Researcher: The target is an HPF/RaiA family ribosome-associated protein from Betaproteobacteria: MQIKIQIKGLPRAAKLRRLAAHKIDLALARYAHAIQEASIRLDDINGPDRGGVDKLCCVVLRMKDNSILVIEELGSDIAQVIGRVADRLHQSVARQLSRIIGVDRNGIRPSLAASAA

The starting nanobody is: QVQLQESGGGLVQPGGSLRLSCAASGFISPAASLSWVRQAPGEGREWVSGIEQAFDRTDYADSVKGRFTIARDNVKNTLYLLMDSLKSDDTAVYYCAKSKPYSGGRDLSAIESWGQGTQVTVSS

Here is the predicted structure of the unmutated complex.
């Protein structure tokens, strides 16, 4: 699995690169065989205004079957945004793999955390 | 939310060149695909070229490969289509498009925003 990280408009880019690489790599470790490549973008999406919610983390995964998954989060603190993206990656990859396998069996078990839903 | 505006079309002789520009206002996710799509008179829409921004991949329809070049200027937030060696078959309205991340805009049903279009006419 190849990971590309691009950082724009944020201070301490080397530290952020290490944080994002670490968090995202851990989040994807169990799915590494199903993932071809990952693109991670960390942006301050137009610092002219500082409404406080302008730090972006966008992860795009190309799966080995050529399908694409996108997780994108905005927030005021880029480290927290990265953490939320990492947390969502497990769920998103699991759901994508379930669409290939589990939808045929009506098996969307979206974590069973909302089994009543 | 994002507005796309094409410019640079016109009348040109066969073998000539044009540069189309697409200015975007508003936020475009770095995950989005950006593309050019054209529609000749009486025809359906045809994908011409696209950029898959997430992976920095460009691609072209076979009919324009080697003659057209897609480019992006991140500072100006502008997408370009440089068209060389134009033929009468290139006559069409050219649209700039923003789409979901996949396919570089090849899947027209995934296009989220269209420009108004700019006319290109190749005629002797």
């Amino acid at each position: 699995m190849q990971i590309k990280i691009q950082i724009k408009g944020l201070p301490r880019a080397a530290k952020l690169r290490r944080l994002a690489a670490h968090k995202i790599d851990l989040a994807l470790a169990r799915y590494a065989h199903a993932i071809q490549e990952a693109s991670i973008r960390l942006d301050d999406i137009n610092g002219p205004d500082r409404g406080g919610v302008d730090k972006l983390c966008c992860v795009v995964l190309r799966m080995k079957d050529n399908s694409i998954l996108v997780i994108e989060e905005l927030g005021s603190d880029i480290a927290q945004v990265i953490g939320r993206v990492a947390d969502r990656l497990h769920q998103s990859v699991a759901r994508q793999l379930s669409r290939i396998i589990g939808v045929d069996r009506n098996g969307i078990r979206p974590s069973l955390a909302a089994s009543a839903a | 939310q994002v507005q796309l505006q094409e410019s640079g079309g016109g009348l040109v002789q066969p073998g000539g060149s044009l540069r189309l520009s697409c200015a975007a206002s508003g936020f475009i996710s770095p995950a989005a695909s950006l593309s050019w799509v054209r529609q000749a008179p009486g025809e359906g829409r045809e994908w011409v070229s696209g950029i898959e921004q997430a992976f920095d991949r460009t691609d072209y329809a076979d009919s324009v490969k080697g003659r057209f070049t897609i480019a992006r200027d991140n500072v100006k937030n502008t997408l370009y289509l440089l068209m060389d060696s134009l033929k009468s078959d290139d006559t069409a309205v050219y649209y700039c498009a923003k789409s979901k991340p996949y396919s570089g805009g090849r899947d027209l049903s995934a296009i989220e925003s269209w420009g108004q279009g700019t006319q290109v006419t190749v005629s002797s």

Modeller: All structures and binding effects here are computed, not measured.

Researcher: What does S29R/P30A/R57S/P101G do?

Modeller: It ranks far worse than the start, with no reliable pose. Originally, binder S29 hydrogen-bonds to target E72, and R57 pairs with target E37. The binder's P30 rests on target R41, L56 and C58, and its P101 on target V70. Losing both prolines may loosen the loops, but no edit is isolated.

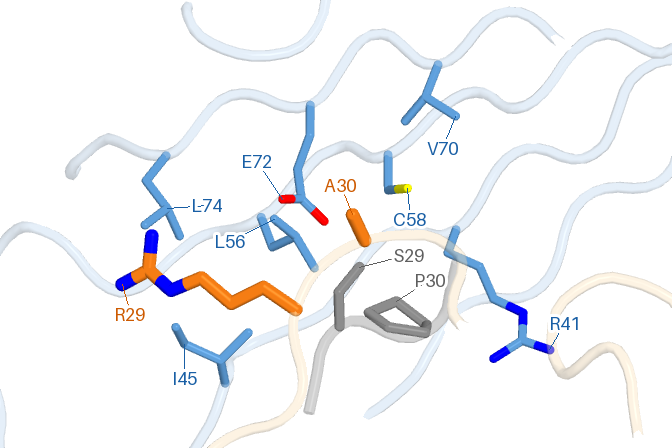
P30A/S29R overlaid on the earlier pose near target R41, C58 and E72, with old side chains gray, new ones orange and target residues blue. Here and below, any dashes link polar atoms that lie close in one sampled model; the discussion ignores those that don't recur across predictions.

Researcher: And S29R/E52R/D56G/P101R?

Modeller: Predicted binding is much weaker. In the incumbent's CDR2, E52 forms a salt bridge with target R62, while D56 engages target K4 and Q6. Arginine at 52 could repel its former partner, and glycine removes the other acid, though the new pose is uncertain.

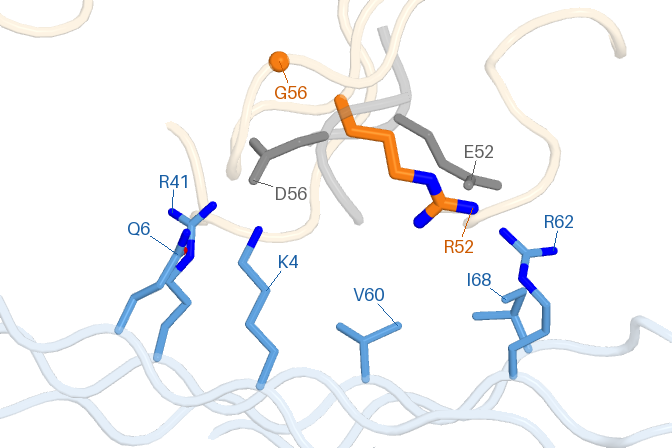
D56G/E52R overlaid on the earlier pose near target K4, Q6 and R62.

Researcher: What about S29G/E52L/F55L/Y102R?

Modeller: It ranks far worse and cannot be placed confidently. Binder F55 normally covers target E37, A38, S39, V60 and R62. Leucine may cover this strand surface less well than a flat ring, and at 52 it cannot form a salt bridge.

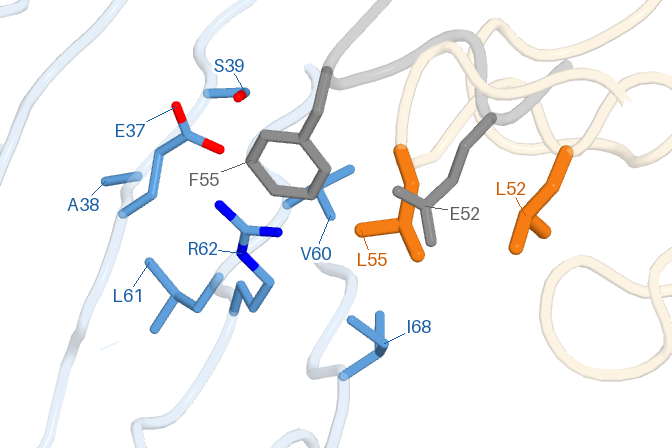
F55L/E52L beside target E37, V60 and R62.

Researcher: How does P30D/F55L/D56L/Y102L fare?

Modeller: It is predicted to be very damaging, and its contacts are unresolved. Besides losing the F55 ring and D56's pairing with target K4, it puts a charge where proline meets target L56 and C58, plausibly a poor match.

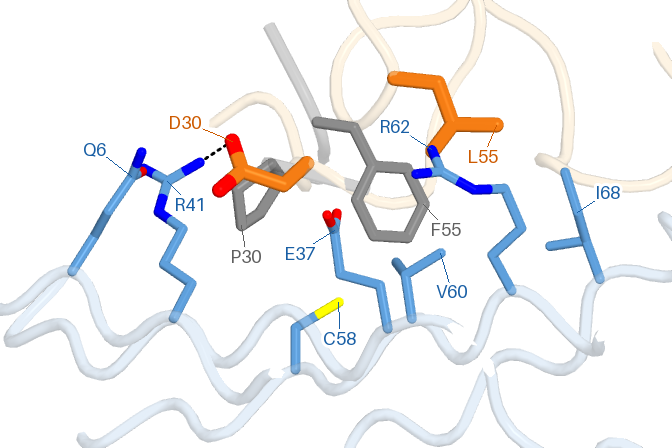
F55L/P30D beside target R41, C58 and V60.

Researcher: And S29T/E52D/R57E/Y102T?

Modeller: This step ranks worse. T29 and D52 keep their predecessors' partners. E57 pairs with target R62 but sits near negatively charged target E37, which may offset that gain. Position 102 also loses target I68, and F55 loses target A38.

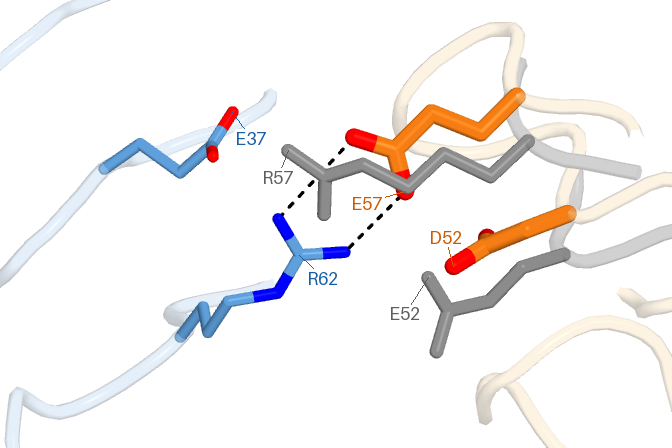
R57E/E52D beside target E37 and R62.

Researcher: What happens with A32S/Y102T?

Modeller: It ranks better and becomes the incumbent. Position 32 in CDR1 has no steady target contact before or after, while threonine in CDR3 touches target I68 as tyrosine does. The large ring seems dispensable, but these contacts do not explain the gain.

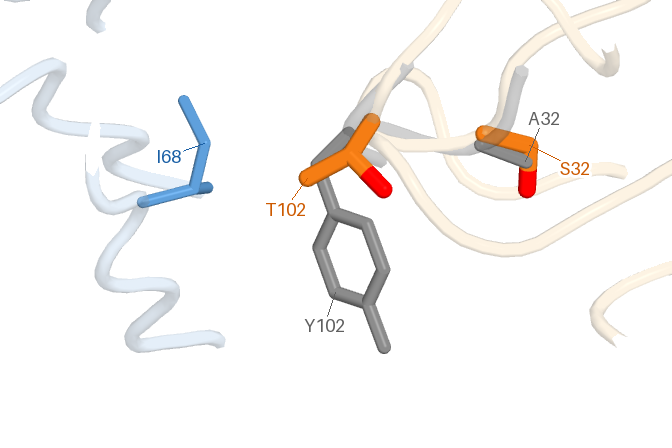
Y102T/A32S with target I68.

Researcher: From there, S29V/P30T/F55Y/R57Y?

Modeller: Predicted binding is far weaker, without a dependable pose. Valine lacks the hydroxyl that serine offers target E72, and Y57 cannot salt-bridge to target E37. Either could matter, so F55Y cannot be blamed alone.

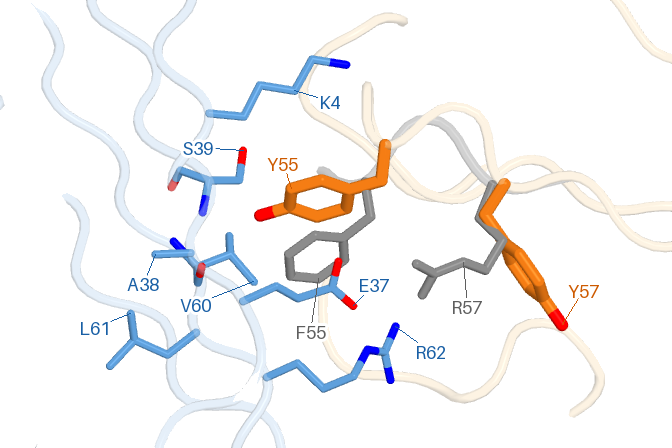
F55Y/R57Y overlaid on the earlier pose near target E37, V60 and R62.

Researcher: And F55R/R57Q?

Modeller: It is predicted to diminish binding sharply, and no clear pose emerges. A flexible cation replaces the ring lying against target V60 and R62, probably trading packing for repulsion. Glutamine also gives up the salt bridge to target E37.

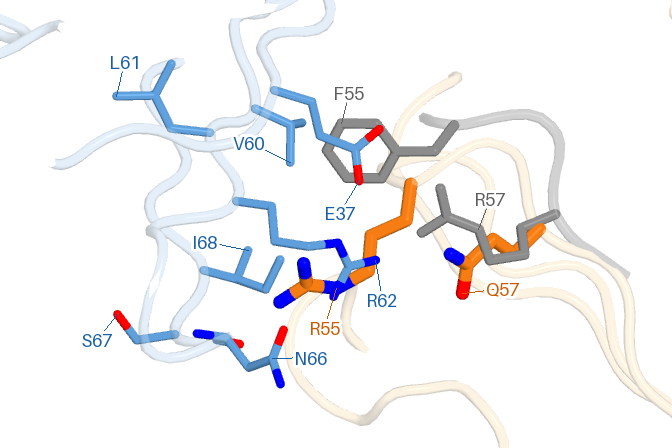
F55R/R57Q overlaid on the earlier pose near target E37, V60 and R62.

Researcher: What does F27R/P30H/A54F/P101N give?

Modeller: It ranks far worse, with uncertain placement. The incumbent's F27 contacts target I45 and L56, and its P101 contacts target I68 and V70, all nonpolar partners for what are now polar residues. Binder A54 touches target V60 while its backbone bonds to target S39, so phenylalanine may not fit.

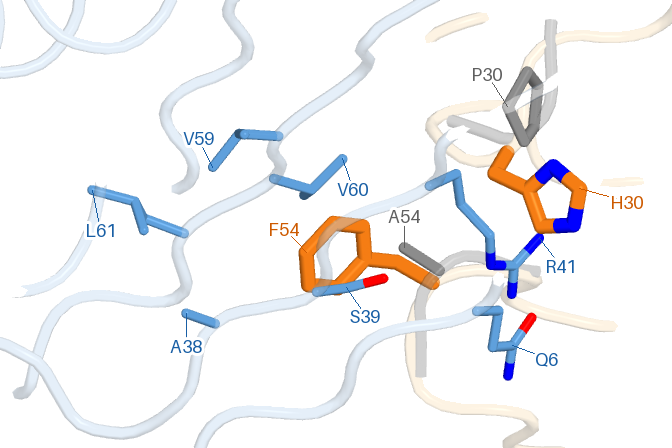
A54F/P30H overlaid on the earlier pose near target S39, R41 and V60.

Researcher: How about S29A/A54V/F55H/R57K?

Modeller: This is predicted to weaken binding greatly, leaving the geometry unsettled. Alanine removes the hydroxyl bonded to target E72, branched valine may crowd the backbone bond to target S39, and histidine makes the ring at 55 more polar.

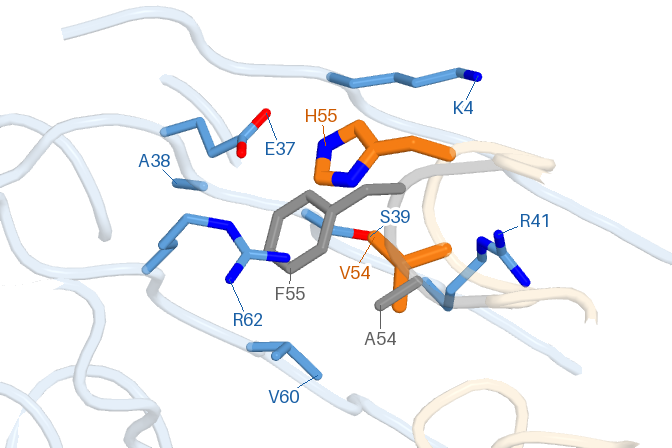
F55H/A54V overlaid on the earlier pose near target S39, V60 and R62.

Researcher: And Q53L/R57S/K100R/P101I?

Modeller: It is predicted to boost binding and is carried forward. L53 retains the hydrogen bond to target R41, which uses the backbone. Position 101 shifts from target I68 and V70 to V60 and I68, a nonpolar patch that should suit isoleucine. S57 gives up the bridge to target E37 but no longer holds a positive charge beside target R62, and R100 makes no steady contact.

Elsewhere, F55 gains target L61, D56 loses its bond to target Q6, and binder R72 approaches like-charged target R41. No single edit can be credited.

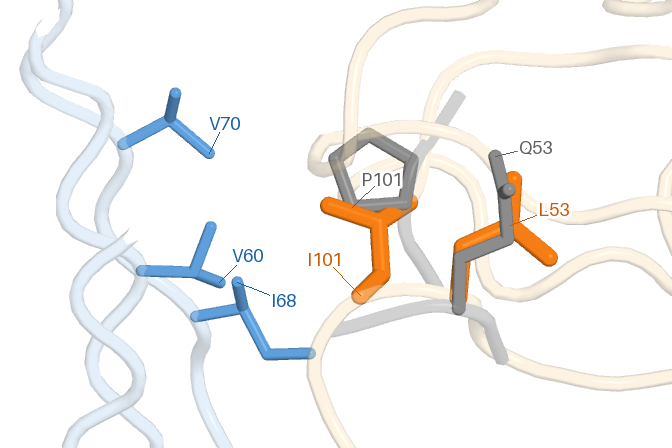
P101I/Q53L with target V60, I68 and V70.

Researcher: What about S33I/E112D?

Modeller: It is predicted to be tolerated, ranking about the same, so the incumbent stays. Neither position steadily touches the target before or after. The L53 backbone bond to target R41 disappears without evident cost.

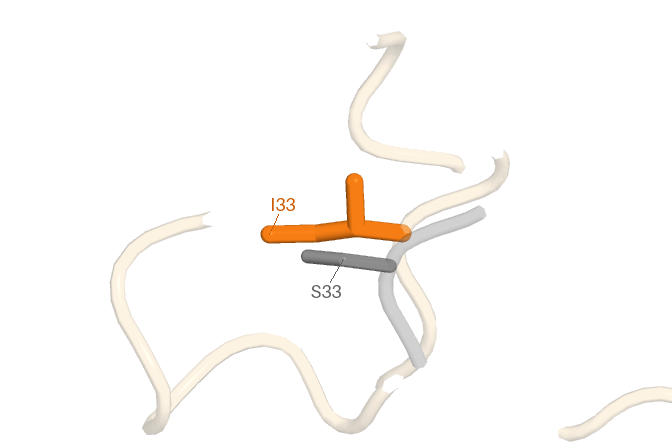
S33I, with no target residue close enough to draw.

Researcher: And F27Y/P30E/A31Y/A54V?

Modeller: It ranks far worse and lacks a trustworthy pose. The small binder residues P30, A31 and A54 lie against target C58, V70 and V60 respectively. Enlarging them may hold the loops away from the strands.

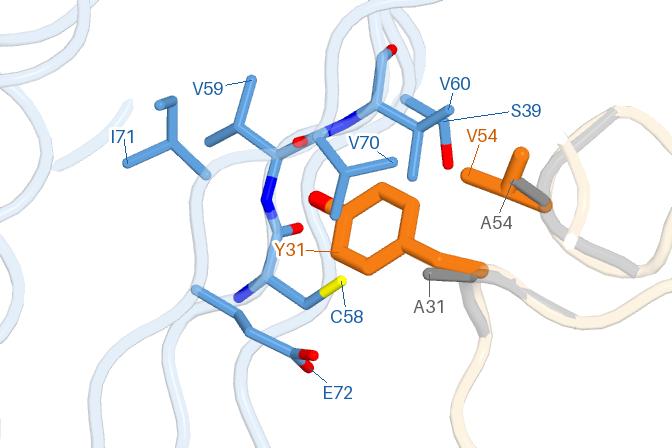
A31Y/A54V overlaid on the earlier pose near target S39, V60 and V70.

Researcher: How does S33I/S57K/G104N/G105P do?

Modeller: Predicted binding is stronger, making this the incumbent. The edited residues' contacts do not explain why: 33, 104 and 105 still make no steady ones, and K57 sits near positive target R62. F55 also loses target L61, and T102 now only grazes target I68. Replacing two glycines might stiffen CDR3, where R100 now forms a salt bridge with target E72, but that is conjecture.

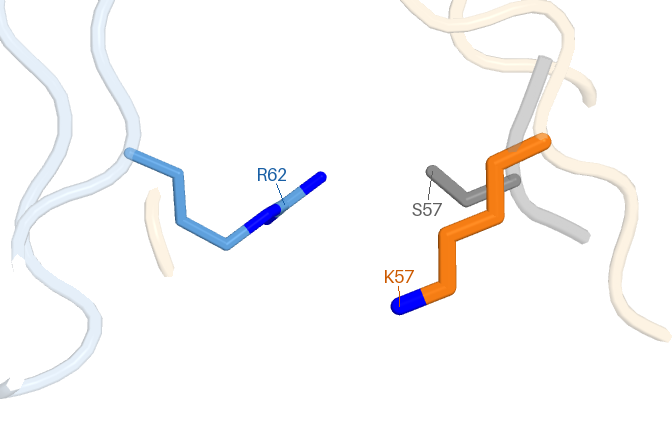
S57K beside target R62.

Researcher: What about L53R/R100K/I101G/T102F?

Modeller: That step is predicted to be strongly damaging. R53 exchanges the backbone bond to target R41 for a like-charge encounter with it. K100 loses the bridge to target E72 despite staying positive. G101 leaves target V60 and I68, and although F102 takes over that patch, it apparently cannot offset the combined losses.

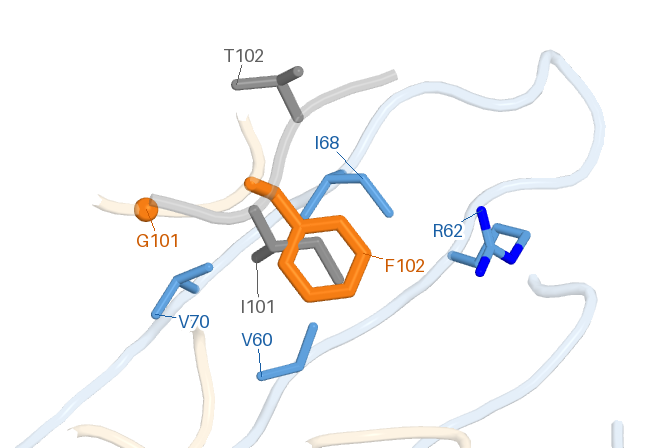
T102F/I101G beside target V60 and I68.

Researcher: And K57R/R100S/T102D/R106Y?

Modeller: It ranks worse. R57 regains the bridge to target E37 while remaining near target R62, D102 touches target I68, and position 106 stays uninvolved. However, S100 loses target E72, a plausible cost, and L53 loses its backbone bond.

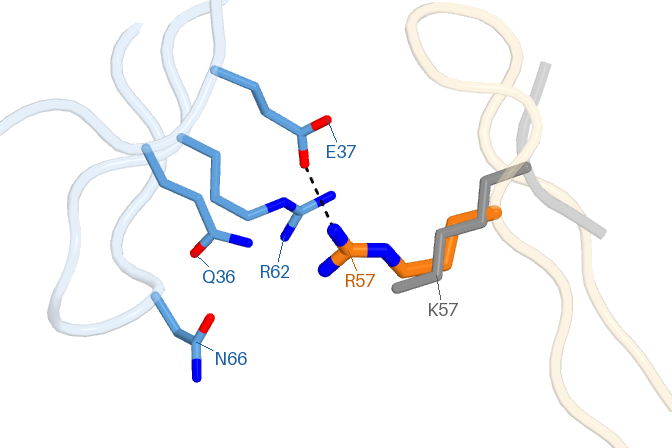
K57R beside target E37 and R62.

Researcher: What does R100S/T102D/N104G/A110G do?

Modeller: It is predicted to weaken binding. Again D102 meets target I68 while the bridge to target E72 and the L53 backbone bond vanish. Positions 104 and 110 have no steady contacts either way. The repeat suggests R100 matters, though T102D accompanies R100S both times.

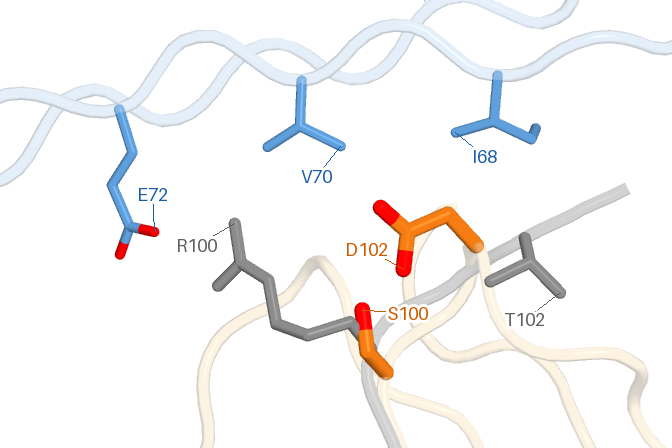
T102D/R100S beside target I68, V70 and E72.

Researcher: Which design is best overall?

Modeller: The incumbent, carrying A32S/S33I/Q53L/R57K/K100R/P101I/Y102T/G104N/G105P, ranks far better than the start and has a confidently predicted interface: QVQLQESGGGLVQPGGSLRLSCAASGFISPASILSWVRQAPGEGREWVSGIELAFDKTDYADSVKGRFTIARDNVKNTLYLLMDSLKSDDTAVYYCAKSRITSNPRDLSAIESWGQGTQVTVSS

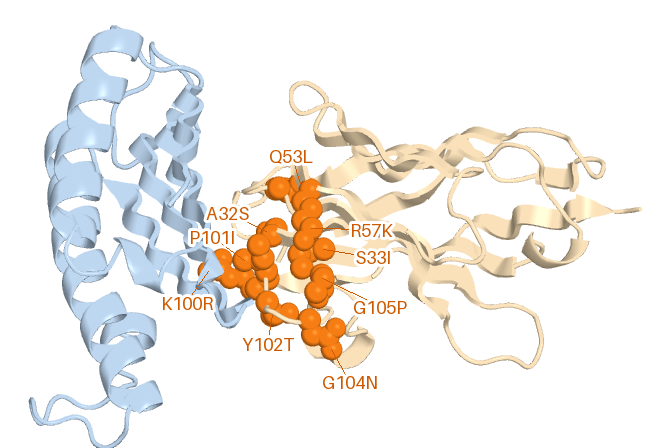
The final complex, with the target pale blue, the binder pale orange and side chains that differ from the start as orange spheres.

Researcher: What does this target want from a binder?

Modeller: The predictions favor nonpolar cover over its strands. Binder F55 spans target E37 to S39, V60 and R62, I101 meets target V60 and I68, and F27 meets target I45 and L56. Compact residues at binder 30, 31 and 54 seem to allow a close approach, with the backbone at 53 and 54 bonding to target R41 and S39.

They also favor complementary polar partners: an acid at binder 52 for target R62, another at 56 for target K4 and R41, and a hydroxyl at 29 plus arginine at 100 for target E72. Binder positions 57 and 102 accept more variety.

The predictions disfavor designs that replace F55, enlarge those compact residues, put arginine at 52 or 53, or reduce 101 to glycine. Because the edits come in groups, each of these preferences remains an inference.